# Nanobody replacements against nitrate reductase, step by step

The target is nitrate reductase from Alphaproteobacteria, possibly a single domain of it, and the binder is a nanobody.

Target sequence: MKNLFARRAAPGRAAEVKAWVIQHLALTDDDLVTVAELACHEPGCPPVETVVTVHGSDGSRRTWCVHRALADIDEGDVTTALSGD

Starting nanobody: QVQLQESGGGLVQAGGSLRLSCAASERTLGYRPVGWFRQGPGKEREFAAAIQQIFDETYYADSVKGRFTISRDNDKNTVYLQMNSLKPDDTAVYYCAASSFWEVGTNTFYIRPDYWGQGTQVTVSS

This is the structural model for those sequences.
């Protein structure tokens, strides 16, 4: 599994979101975090939203939909999503 | 909390079919998965089926697999539950729910609903 924590990762919003996810879930080098911005065509949806996926070393896949464009997302949005409701 | 509205419930004879609809309001769902849950008389609410777009996957409880089919019409922002070969044990209030989180394991599937509809009654007579 690739090390997504490499210091040469491109700067920007996705890297910030990944860092927040890693910290709040206490992830290790064996876990993979992906952050994607997906188009939404449904009425009332923002044009895009942020999707976070954690592929665990045990083969599990946990996915969160954060109803925020990547450009607009903040740490509070991420921590609320990760904590569940 | 009332962003989802179920319809299509009613009385049907055993062996019959019904199609339930879950319409999301103008409020945003995004790529959130939608699930159907049901609560029969004197029972706890239980998972029946779910659909999510990101990985184009559907999931079913063993008790309904092969008889129920979940689908989504993105143009209408609506999720359907086609219920065939209905049995008296399928009698329940059926709820749709939307979730911002789900987990897929080797032999497991979990969805955590954030929003619930008000429910629609399905009664299957013998």
């Amino acid at each position: 599994m690739k090390n997504l924590f490499a210091r040469r990762a491109a700067p920007g919003r996705a890297a910030e979101v990944k860092a927040w996810v890693i910290q709040h879930l206490a992830l290790t080098d064996d876990d993979l975090v992906t952050v994607a911005e997906l188009a939404c065509h449904e009425p009332g949806c923002p044009p895009v939203e942020t999707v976070v996926t954690v592929h665990g070393s045990d083969g599990s896949r946990r996915t969160w939909c954060v109803h925020r464009a990547l450009a607009d997302i903040d740490e509070g949005d991420v921590t609320t999503a990760l904590s569940g409701d | 909390q009332v962003q989802l509205q179920e319809s299509g419930g009613g009385l049907v004879q055993a062996g019959g079919s019904l199609r339930l609809s879950c319409a999301a309001s103008e409020r945003t769902l995004g790529y959130r998965p939608v699930g159907w849950f049901r609560q029969g008389p004197g029972k706890e609410r239980e998972f029946a089926a779910a659909i999510q777009q990101i990985f184009d996957e559907t999931y079913y409880a063993d008790s309904v697999k092969g008889r129920f089919t979940i689908s989504r019409d993105n143009d209408k922002n609506t999720v359907y539950l086609q219920m065939n070969s209905l049995k008296p044990d399928d009698t329940a209030v059926y709820y749709c729910a939307a979730s911002s989180f789900w987990e897929v394991g080797t032999n497991t599937f979990y969805i955590r609903p954030d929003y619930w509809g008000q429910g629609t009654q399905v009664t299957v007579s013998s």

Every structure and binding effect described here is a computed estimate, not a measurement, and would need experiments to confirm it. Residues are numbered sequentially along each chain.

## T28A, R32G, I54V and F101Y

The starting nanobody is the first incumbent. This step makes four replacements: T28A and R32G in CDR1, I54V in CDR2 and F101Y in CDR3. Together they are predicted to diminish binding greatly, so the incumbent stays. In it, the binder's R32 forms a salt bridge with the target's E49 and a hydrogen bond to H67. T28 touches C45 and P46, I54 packs against L38 and V51, and F101 against R62 and W64. The variant settles into no reliable pose, so its own contacts are unknown. Glycine has no side chain with which to keep the charge pairing, a likely contributor, but the four changes cannot be separated.

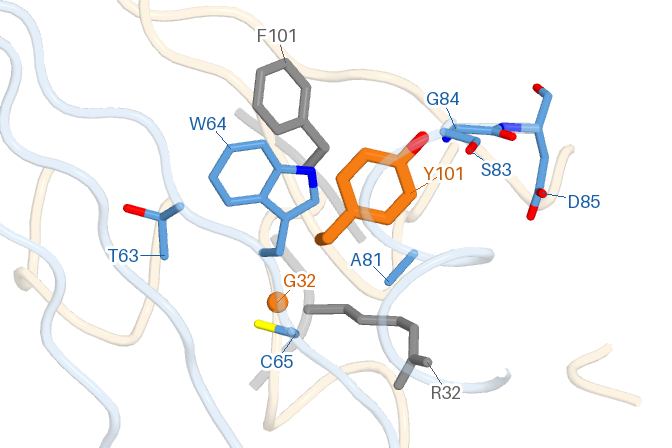
F101Y and R32G, with the variant (orange) laid onto the earlier design's pose (old side chains gray), near target residues T63, W64, C65, A81, S83, G84 and D85 (blue). Only one of the repeated predictions is pictured each time, with dashes for its possible hydrogen bonds; the text goes by what most predictions agree on, which may be fewer bonds.

## I54L and I111M

I54L lies in CDR2 and I111M late in CDR3. The pair is expected to make a stronger binder, and both replacements are carried forward. I54 packed against the target's L38 and V51; L54 makes only light contact with L38, V51, T53 and T63. Residue 111 has no steady target contact before or after. The pose shifts, and the binder's Y31 gains contacts with V51 and C65 and a hydrogen bond to E49 while leaving A39. That resettling may matter more than leucine's own contacts, though the pair was not split.

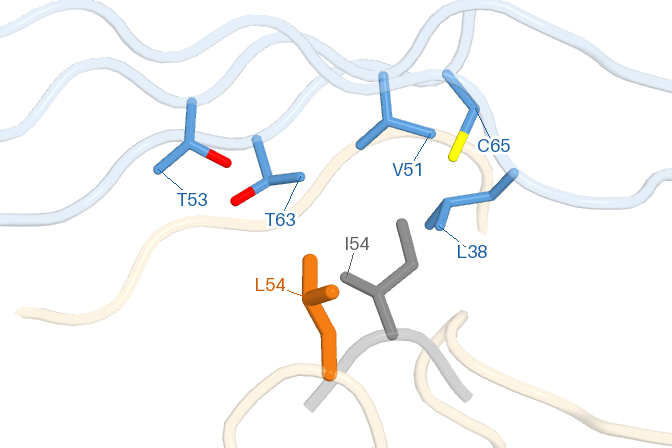
I54L beside target residues L38, V51, T53, T63 and C65.

## Y31A and E103K

Y31A removes a CDR1 aromatic, and E103K reverses a charge in CDR3. The modelled interaction becomes far weaker, and neither replacement is kept. In the incumbent, Y31 packs against the target's L38, V51 and C65 and hydrogen-bonds to E49, while E103 lies against R62. No dependable pose emerges for the variant. Alanine cannot supply the lost ring or hydroxyl, and lysine brings positive charge towards the target's arginine. Either could hurt, and the step does not say which dominates.

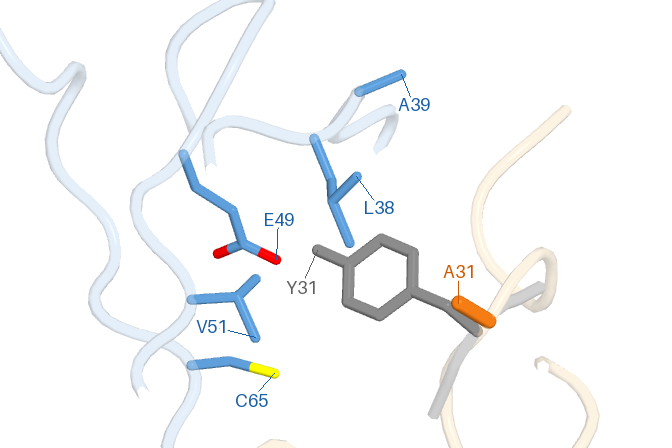
Y31A, with the variant laid onto the earlier design's pose, near target residues L38, A39, E49, V51 and C65.

## E103M and R112K

Both replacements sit in CDR3: E103M swaps an acid for a neutral side chain, and R112K keeps a positive charge. The variant scores far below the incumbent, which remains in place. M103 still packs against the target's R62, and K112 exchanges R112's packing on G84 for a hydrogen bond to that residue's backbone. The contact list therefore looks almost intact. Losing a negative charge beside R62 is a plausible cost, but the contacts alone do not account for so large a drop.

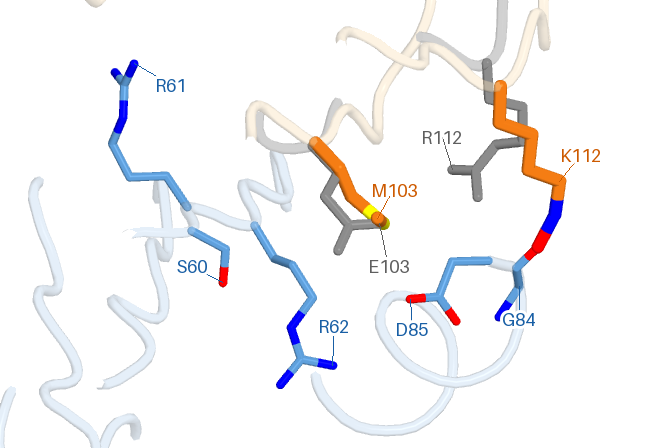
R112K and E103M near target residues S60, R61, R62, G84 and D85.

## T28A and T108S

T28A trims a CDR1 side chain, and T108S does the same in CDR3. Predicted binding is essentially unchanged, and the incumbent is retained. T28 only grazes the target's H41, and A28 has no steady contact; position 108 has none in either version. With so little interface at stake, a flat result is unsurprising.

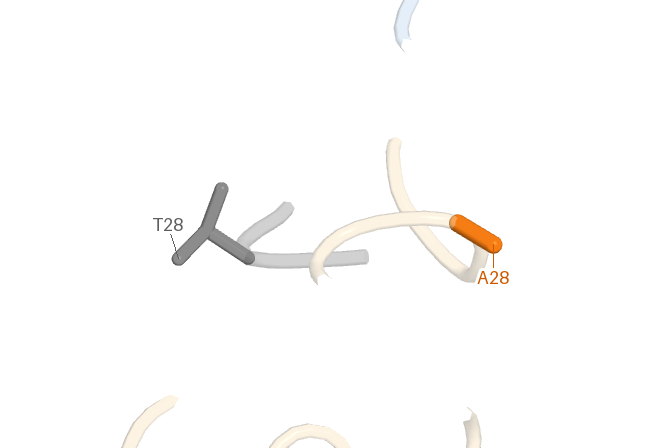
T28A, with the old binder laid onto the new pose; no target residue is close enough to be drawn.

## Q52D and L54V

These two CDR2 replacements put an acid at position 52 and a shorter branched side chain at 54. The pair is predicted to boost binding, and D52 and V54 join the incumbent. Q52 had brushed the target's R61, whereas D52 shows no steady contact in this model. V54 packs against V51, where L54 had made only light contacts. As the pose shifts, F55 gains packing on T63, and Y31 reaches P46 but gives up V51 and C65. Valine may simply fit this small hydrophobic patch better, though its effect is not separated from that of Q52D.

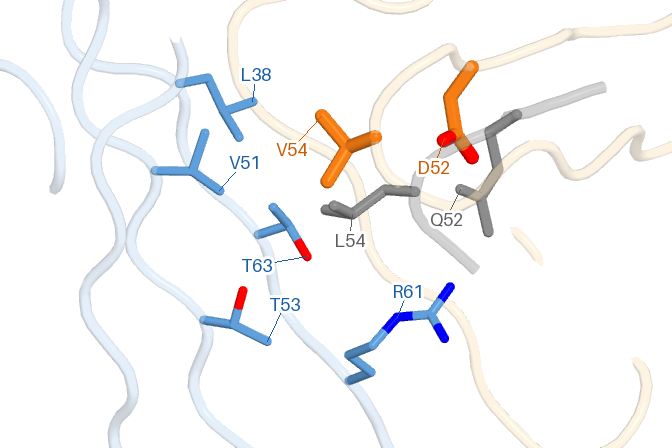
L54V and Q52D near target residues L38, V51, T53, R61 and T63.

## P33A and T106S

P33A is in CDR1 and T106S in CDR3. The variant is modelled as level with the incumbent, so neither replacement is adopted here. Neither position touches the target steadily before or after. Elsewhere, the binder's D52 now forms a salt bridge with the target's R61 and Y31 gains C40, but Y31 loses P46 and F55 loses T63. The gains and losses may offset one another.

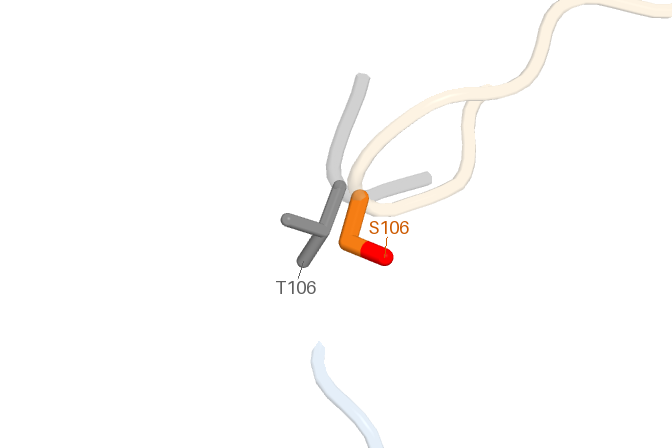
T106S; no target residue is close enough to be drawn.

## R32G, F55V, E57D and S100A

This step changes CDR1 with R32G, CDR2 with F55V and E57D, and CDR3 with S100A. It is predicted to destabilize the complex severely, and the incumbent stands. There, R32 pairs with the target's E49, E57 pairs with R61, F55 packs against R61 and T63, and S100 shares a backbone hydrogen bond with C65. The model gives no trustworthy pose for the variant. R32G removes a charge and F55V an aromatic ring, either of which could weaken the interface, but blame cannot be divided among the four.

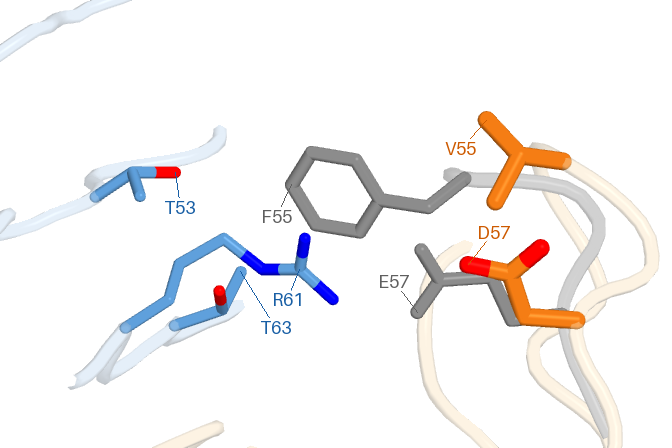
F55V and E57D, with the variant laid onto the earlier design's pose, near target residues T53, R61 and T63.

## G30Y, Y31R, F101Y and V104T

G30Y and Y31R are CDR1 replacements; F101Y and V104T are in CDR3. The result is expected to be a weaker binder, and none is carried forward. Several contacts look favorable: Y30 packs against the target's C40, R31 forms a salt bridge with E49, Y101 keeps R62 and W64, and T104 keeps its backbone bond to R61 while adding another hydrogen bond. W102, however, loses its packing on C65. Replacing Y31's aromatic ring may cost more than the new charge pairing returns, but that remains an inference from a bundle.

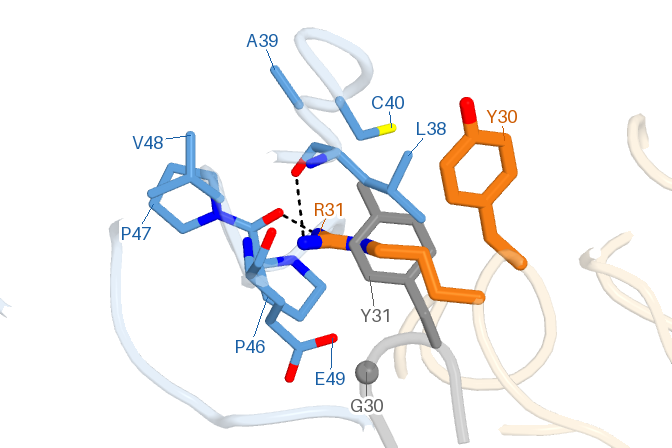
Y31R and G30Y near target residues L38, A39, C40, P46, P47, V48 and E49.

## R32Q, V54F, S100F and F101H

One replacement falls in CDR1 (R32Q), one in CDR2 (V54F) and two in CDR3 (S100F and F101H). The modelled interaction gets much weaker, leaving the incumbent unchanged. It relies on the R32 salt bridge to the target's E49, V54 packing on V51, S100's backbone bond with C65, and F101 against R62 and W64. The variant's pose is too uncertain to interpret. Glutamine is neutral and cannot replace arginine's charge pairing; phenylalanine is also much bulkier than valine. No single culprit can be named.

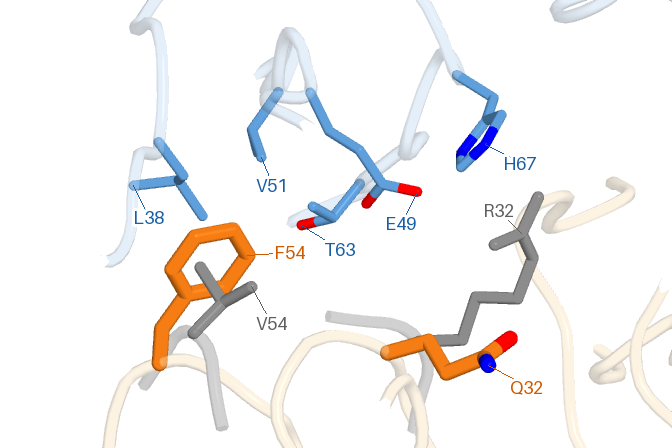
V54F and R32Q, with the variant laid onto the earlier design's pose, near target residues L38, E49, V51, T63 and H67.

## S100L and E103N

Both replacements are in CDR3, S100L adding a greasy side chain and E103N removing a charge. Together they score below the incumbent and are dropped. L100 keeps the backbone bond with the target's C65 and adds packing on C65 and H67, while N103 still packs against R62. Yet the pose moves: V54 loses V51, and Y31 loses P46. Extra local contact evidently does not ensure a better predicted complex; the loss of negative charge near R62 may also contribute.

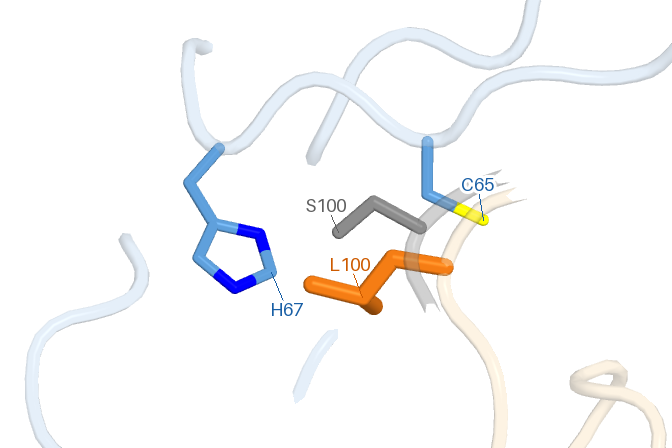
S100L near target residues C65 and H67.

## V104R and R112K

V104R introduces a positive charge in CDR3, while R112K retains one. The variant is predicted to bind less well than the incumbent, which is kept. R104 preserves the backbone hydrogen bond with the target's R61 but brings like charge close to it. K112 moves from light contact with S83 and G84 to packing on D85. Repulsion at R61 is a reasonable explanation, though R112K is not ruled out.

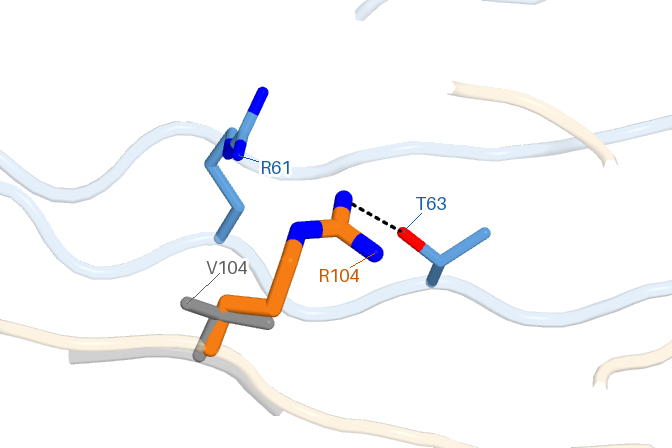
V104R near target residues R61 and T63.

## R27W, R32I, W102Y and G105N

R27W and R32I alter CDR1; W102Y and G105N alter CDR3. This combination is predicted to diminish binding severely, and nothing is adopted. In the incumbent, R32 pairs with the target's E49, and W102 packs against T63 and C65 while sharing a backbone bond with T63. R27 and G105 make only slight contacts. The variant has no reliable pose. Isoleucine cannot maintain the salt bridge, a possible cause among several.

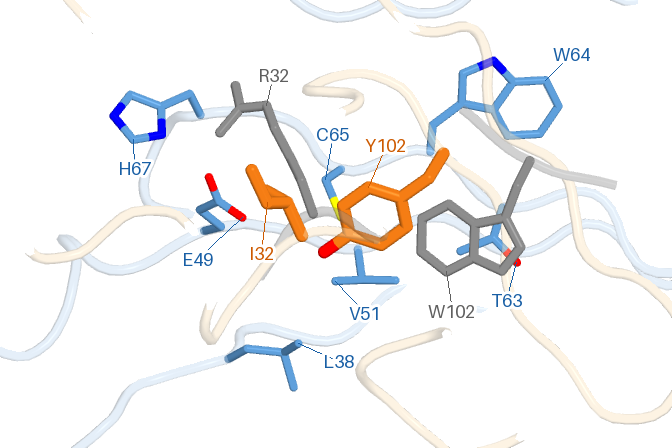
W102Y and R32I, with the variant laid onto the earlier design's pose, near target residues L38, E49, V51, T63, W64, C65 and H67.

## R32S and V104E

R32S is in CDR1 and V104E in CDR3. The variant is expected to be a far weaker binder, so the incumbent persists. Its R32 salt bridge to the target's E49 and V104 backbone bond with R61 cannot be traced in the variant, whose pose is unresolved. An acid near R61 might seem attractive, but serine cannot preserve the charge pairing at position 32. That loss may outweigh any benefit from E104.

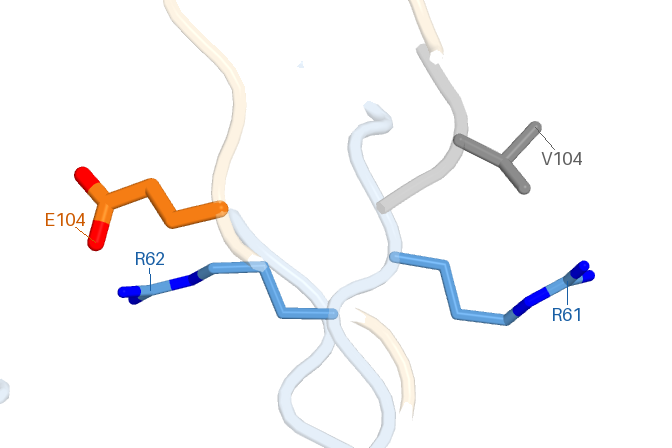
V104E, with the variant laid onto the earlier design's pose, near target residues R61 and R62.

## R32K and S100R

R32K, in CDR1, conserves positive charge; S100R, in CDR3, adds it. Predicted binding holds steady, and the incumbent is not replaced. K32 forms salt bridges with the target's E42 and E49 and packs against C65. R100 retains the backbone bond with C65 and adds packing on C65 and H67. Meanwhile Y31 loses packing on P46 and E49 as the pose shifts. Keeping a positive charge at 32 may help explain why binding holds.

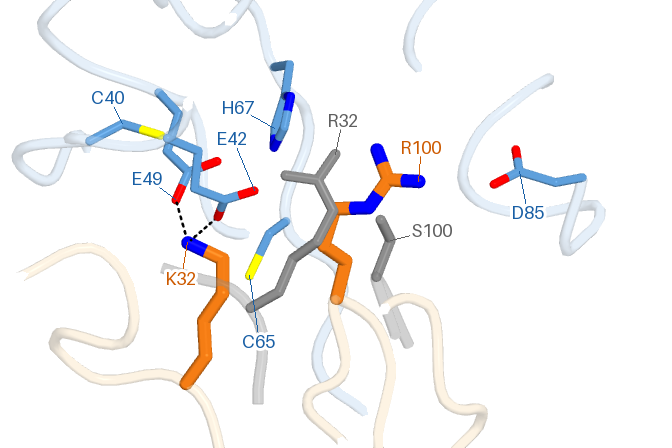
S100R and R32K near target residues C40, E42, E49, C65, H67 and D85.

## P33A, Q53L, T106S and T108S

P33A lies in CDR1, Q53L in CDR2, and T106S and T108S in CDR3. The set is predicted to stabilize the complex, and all four replacements enter the incumbent. None of these positions has a steady target contact before or after. The binder's D52 gains a salt bridge with the target's R61, although Y31 loses its backbone bond to E49 and F55 loses T63. The same salt bridge accompanied P33A and T106S earlier without an overall gain, so it does not fully explain this one. Q53L is a candidate, not a proven cause.

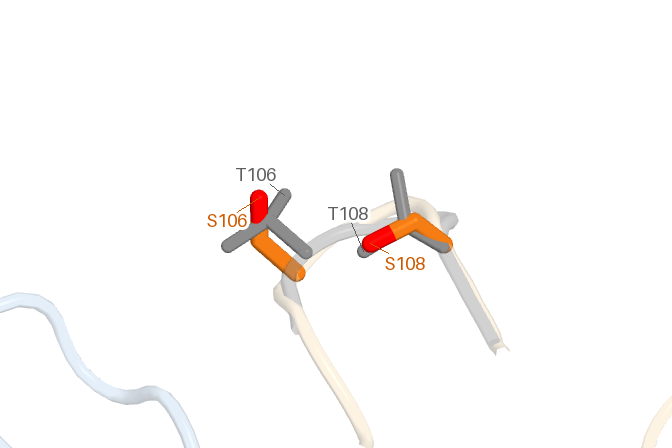
T106S and T108S; no target residue is close enough to be drawn.

## T28A and S99A

T28A in CDR1 and S99A in CDR3 both shorten polar side chains. The variant scores on a par with the incumbent, which is retained. Neither position contacts the target steadily in either version, consistent with the small effect.

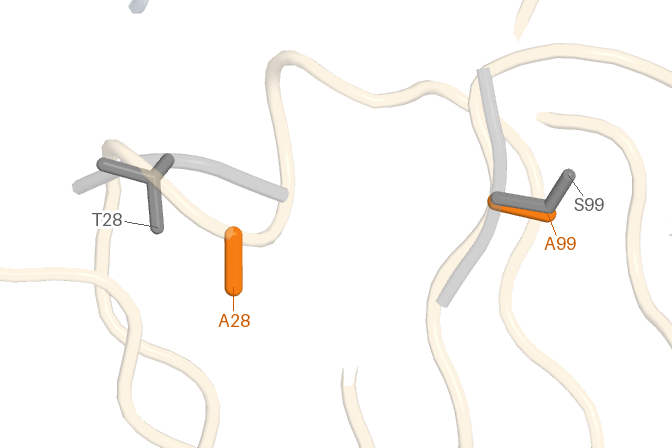
T28A and S99A; no target residue is close enough to be drawn.

## Y31R, D52T, F55A and F101V

The replacements are Y31R in CDR1, D52T and F55A in CDR2, and F101V in CDR3. They are predicted to weaken binding drastically, and the incumbent remains. It has Y31 against the target's L38, P46 and E49, D52 paired with R61, F55 packed on R61, and F101 on R62 and W64. The variant yields no firm pose. Three aromatic side chains and one acid disappear at once, making a broad loss of packing and charge pairing plausible.

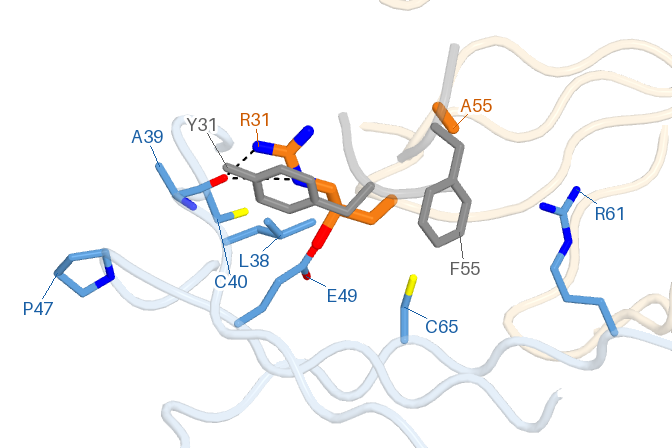
Y31R and F55A near target residues L38, A39, C40, P47, E49, R61 and C65.

## A33P, D52Q, S99A and F101Y

A33P is in CDR1, D52Q in CDR2, and S99A and F101Y in CDR3. The modelled complex becomes much weaker, so none is accepted. Q52 loses the salt bridge with the target's R61, and the binder's Y59 loses its hydrogen bond there too. Y101 keeps R62 and W64 and adds T63, while positions 33 and 99 still lack steady contact. Losing D52's charge is a likely contributor, but the bundle prevents a firm assignment.

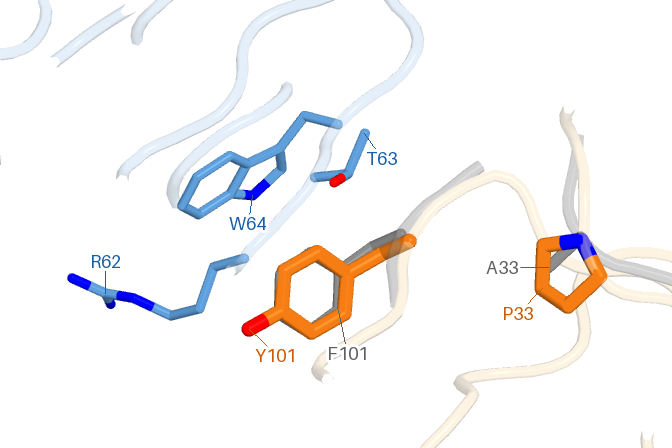
F101Y and A33P near target residues R62, T63 and W64.

## The overall best design

The best design is the incumbent formed by P33A, Q53L, T106S and T108S on top of I111M, Q52D and L54V. Relative to the start, position 54 has gone from isoleucine through leucine to valine. Its predicted binding is far stronger than the starting nanobody's.

Final nanobody: QVQLQESGGGLVQAGGSLRLSCAASERTLGYRAVGWFRQGPGKEREFAAAIDLVFDETYYADSVKGRFTISRDNDKNTVYLQMNSLKPDDTAVYYCAASSFWEVGSNSFYMRPDYWGQGTQVTVSS

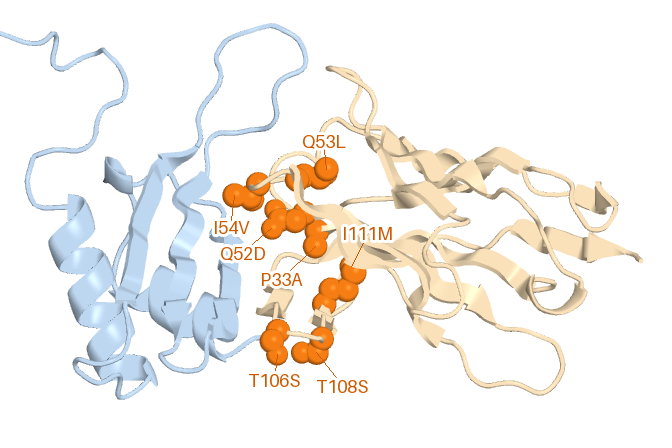
The whole final complex, with the target pale blue, the binder pale orange and the side chains that differ from the start shown as orange spheres.

## What this target wants from a binder

The predictions favor an acidic CDR2 facing the target's R61: D52 and E57 both pair with it in the final model. Nearby, a compact hydrophobic residue at 54 suits L38 and V51. Valine is in the best design, while phenylalanine appears only in a failed bundle. Aromatics at 31, 55, 101 and 102 carry much of the packing, and every step that replaces one loses ground, though always alongside other changes. Tyrosine at 101 keeps the main contacts, so its penalty is especially uncertain.

In CDR3, E103 suits the target's R62, and V104 offers a backbone bond to R61 without adding like charge. Position 100 also contributes through its backbone; its larger side chains gain contacts but no predicted advantage. At 32, the predictions favor positive charge: lysine holds level in its pair, while all the neutral replacements sit in sharply weaker bundles. The final model no longer lists a steady R32 contact, so its role there is less clear.

Avoid placing positive charge against R61 or R62, stripping out the aromatics, or judging a design by contact count alone. Positions 28, 106 and 108 appear tolerant of small trims, and Q53L merits testing on its own.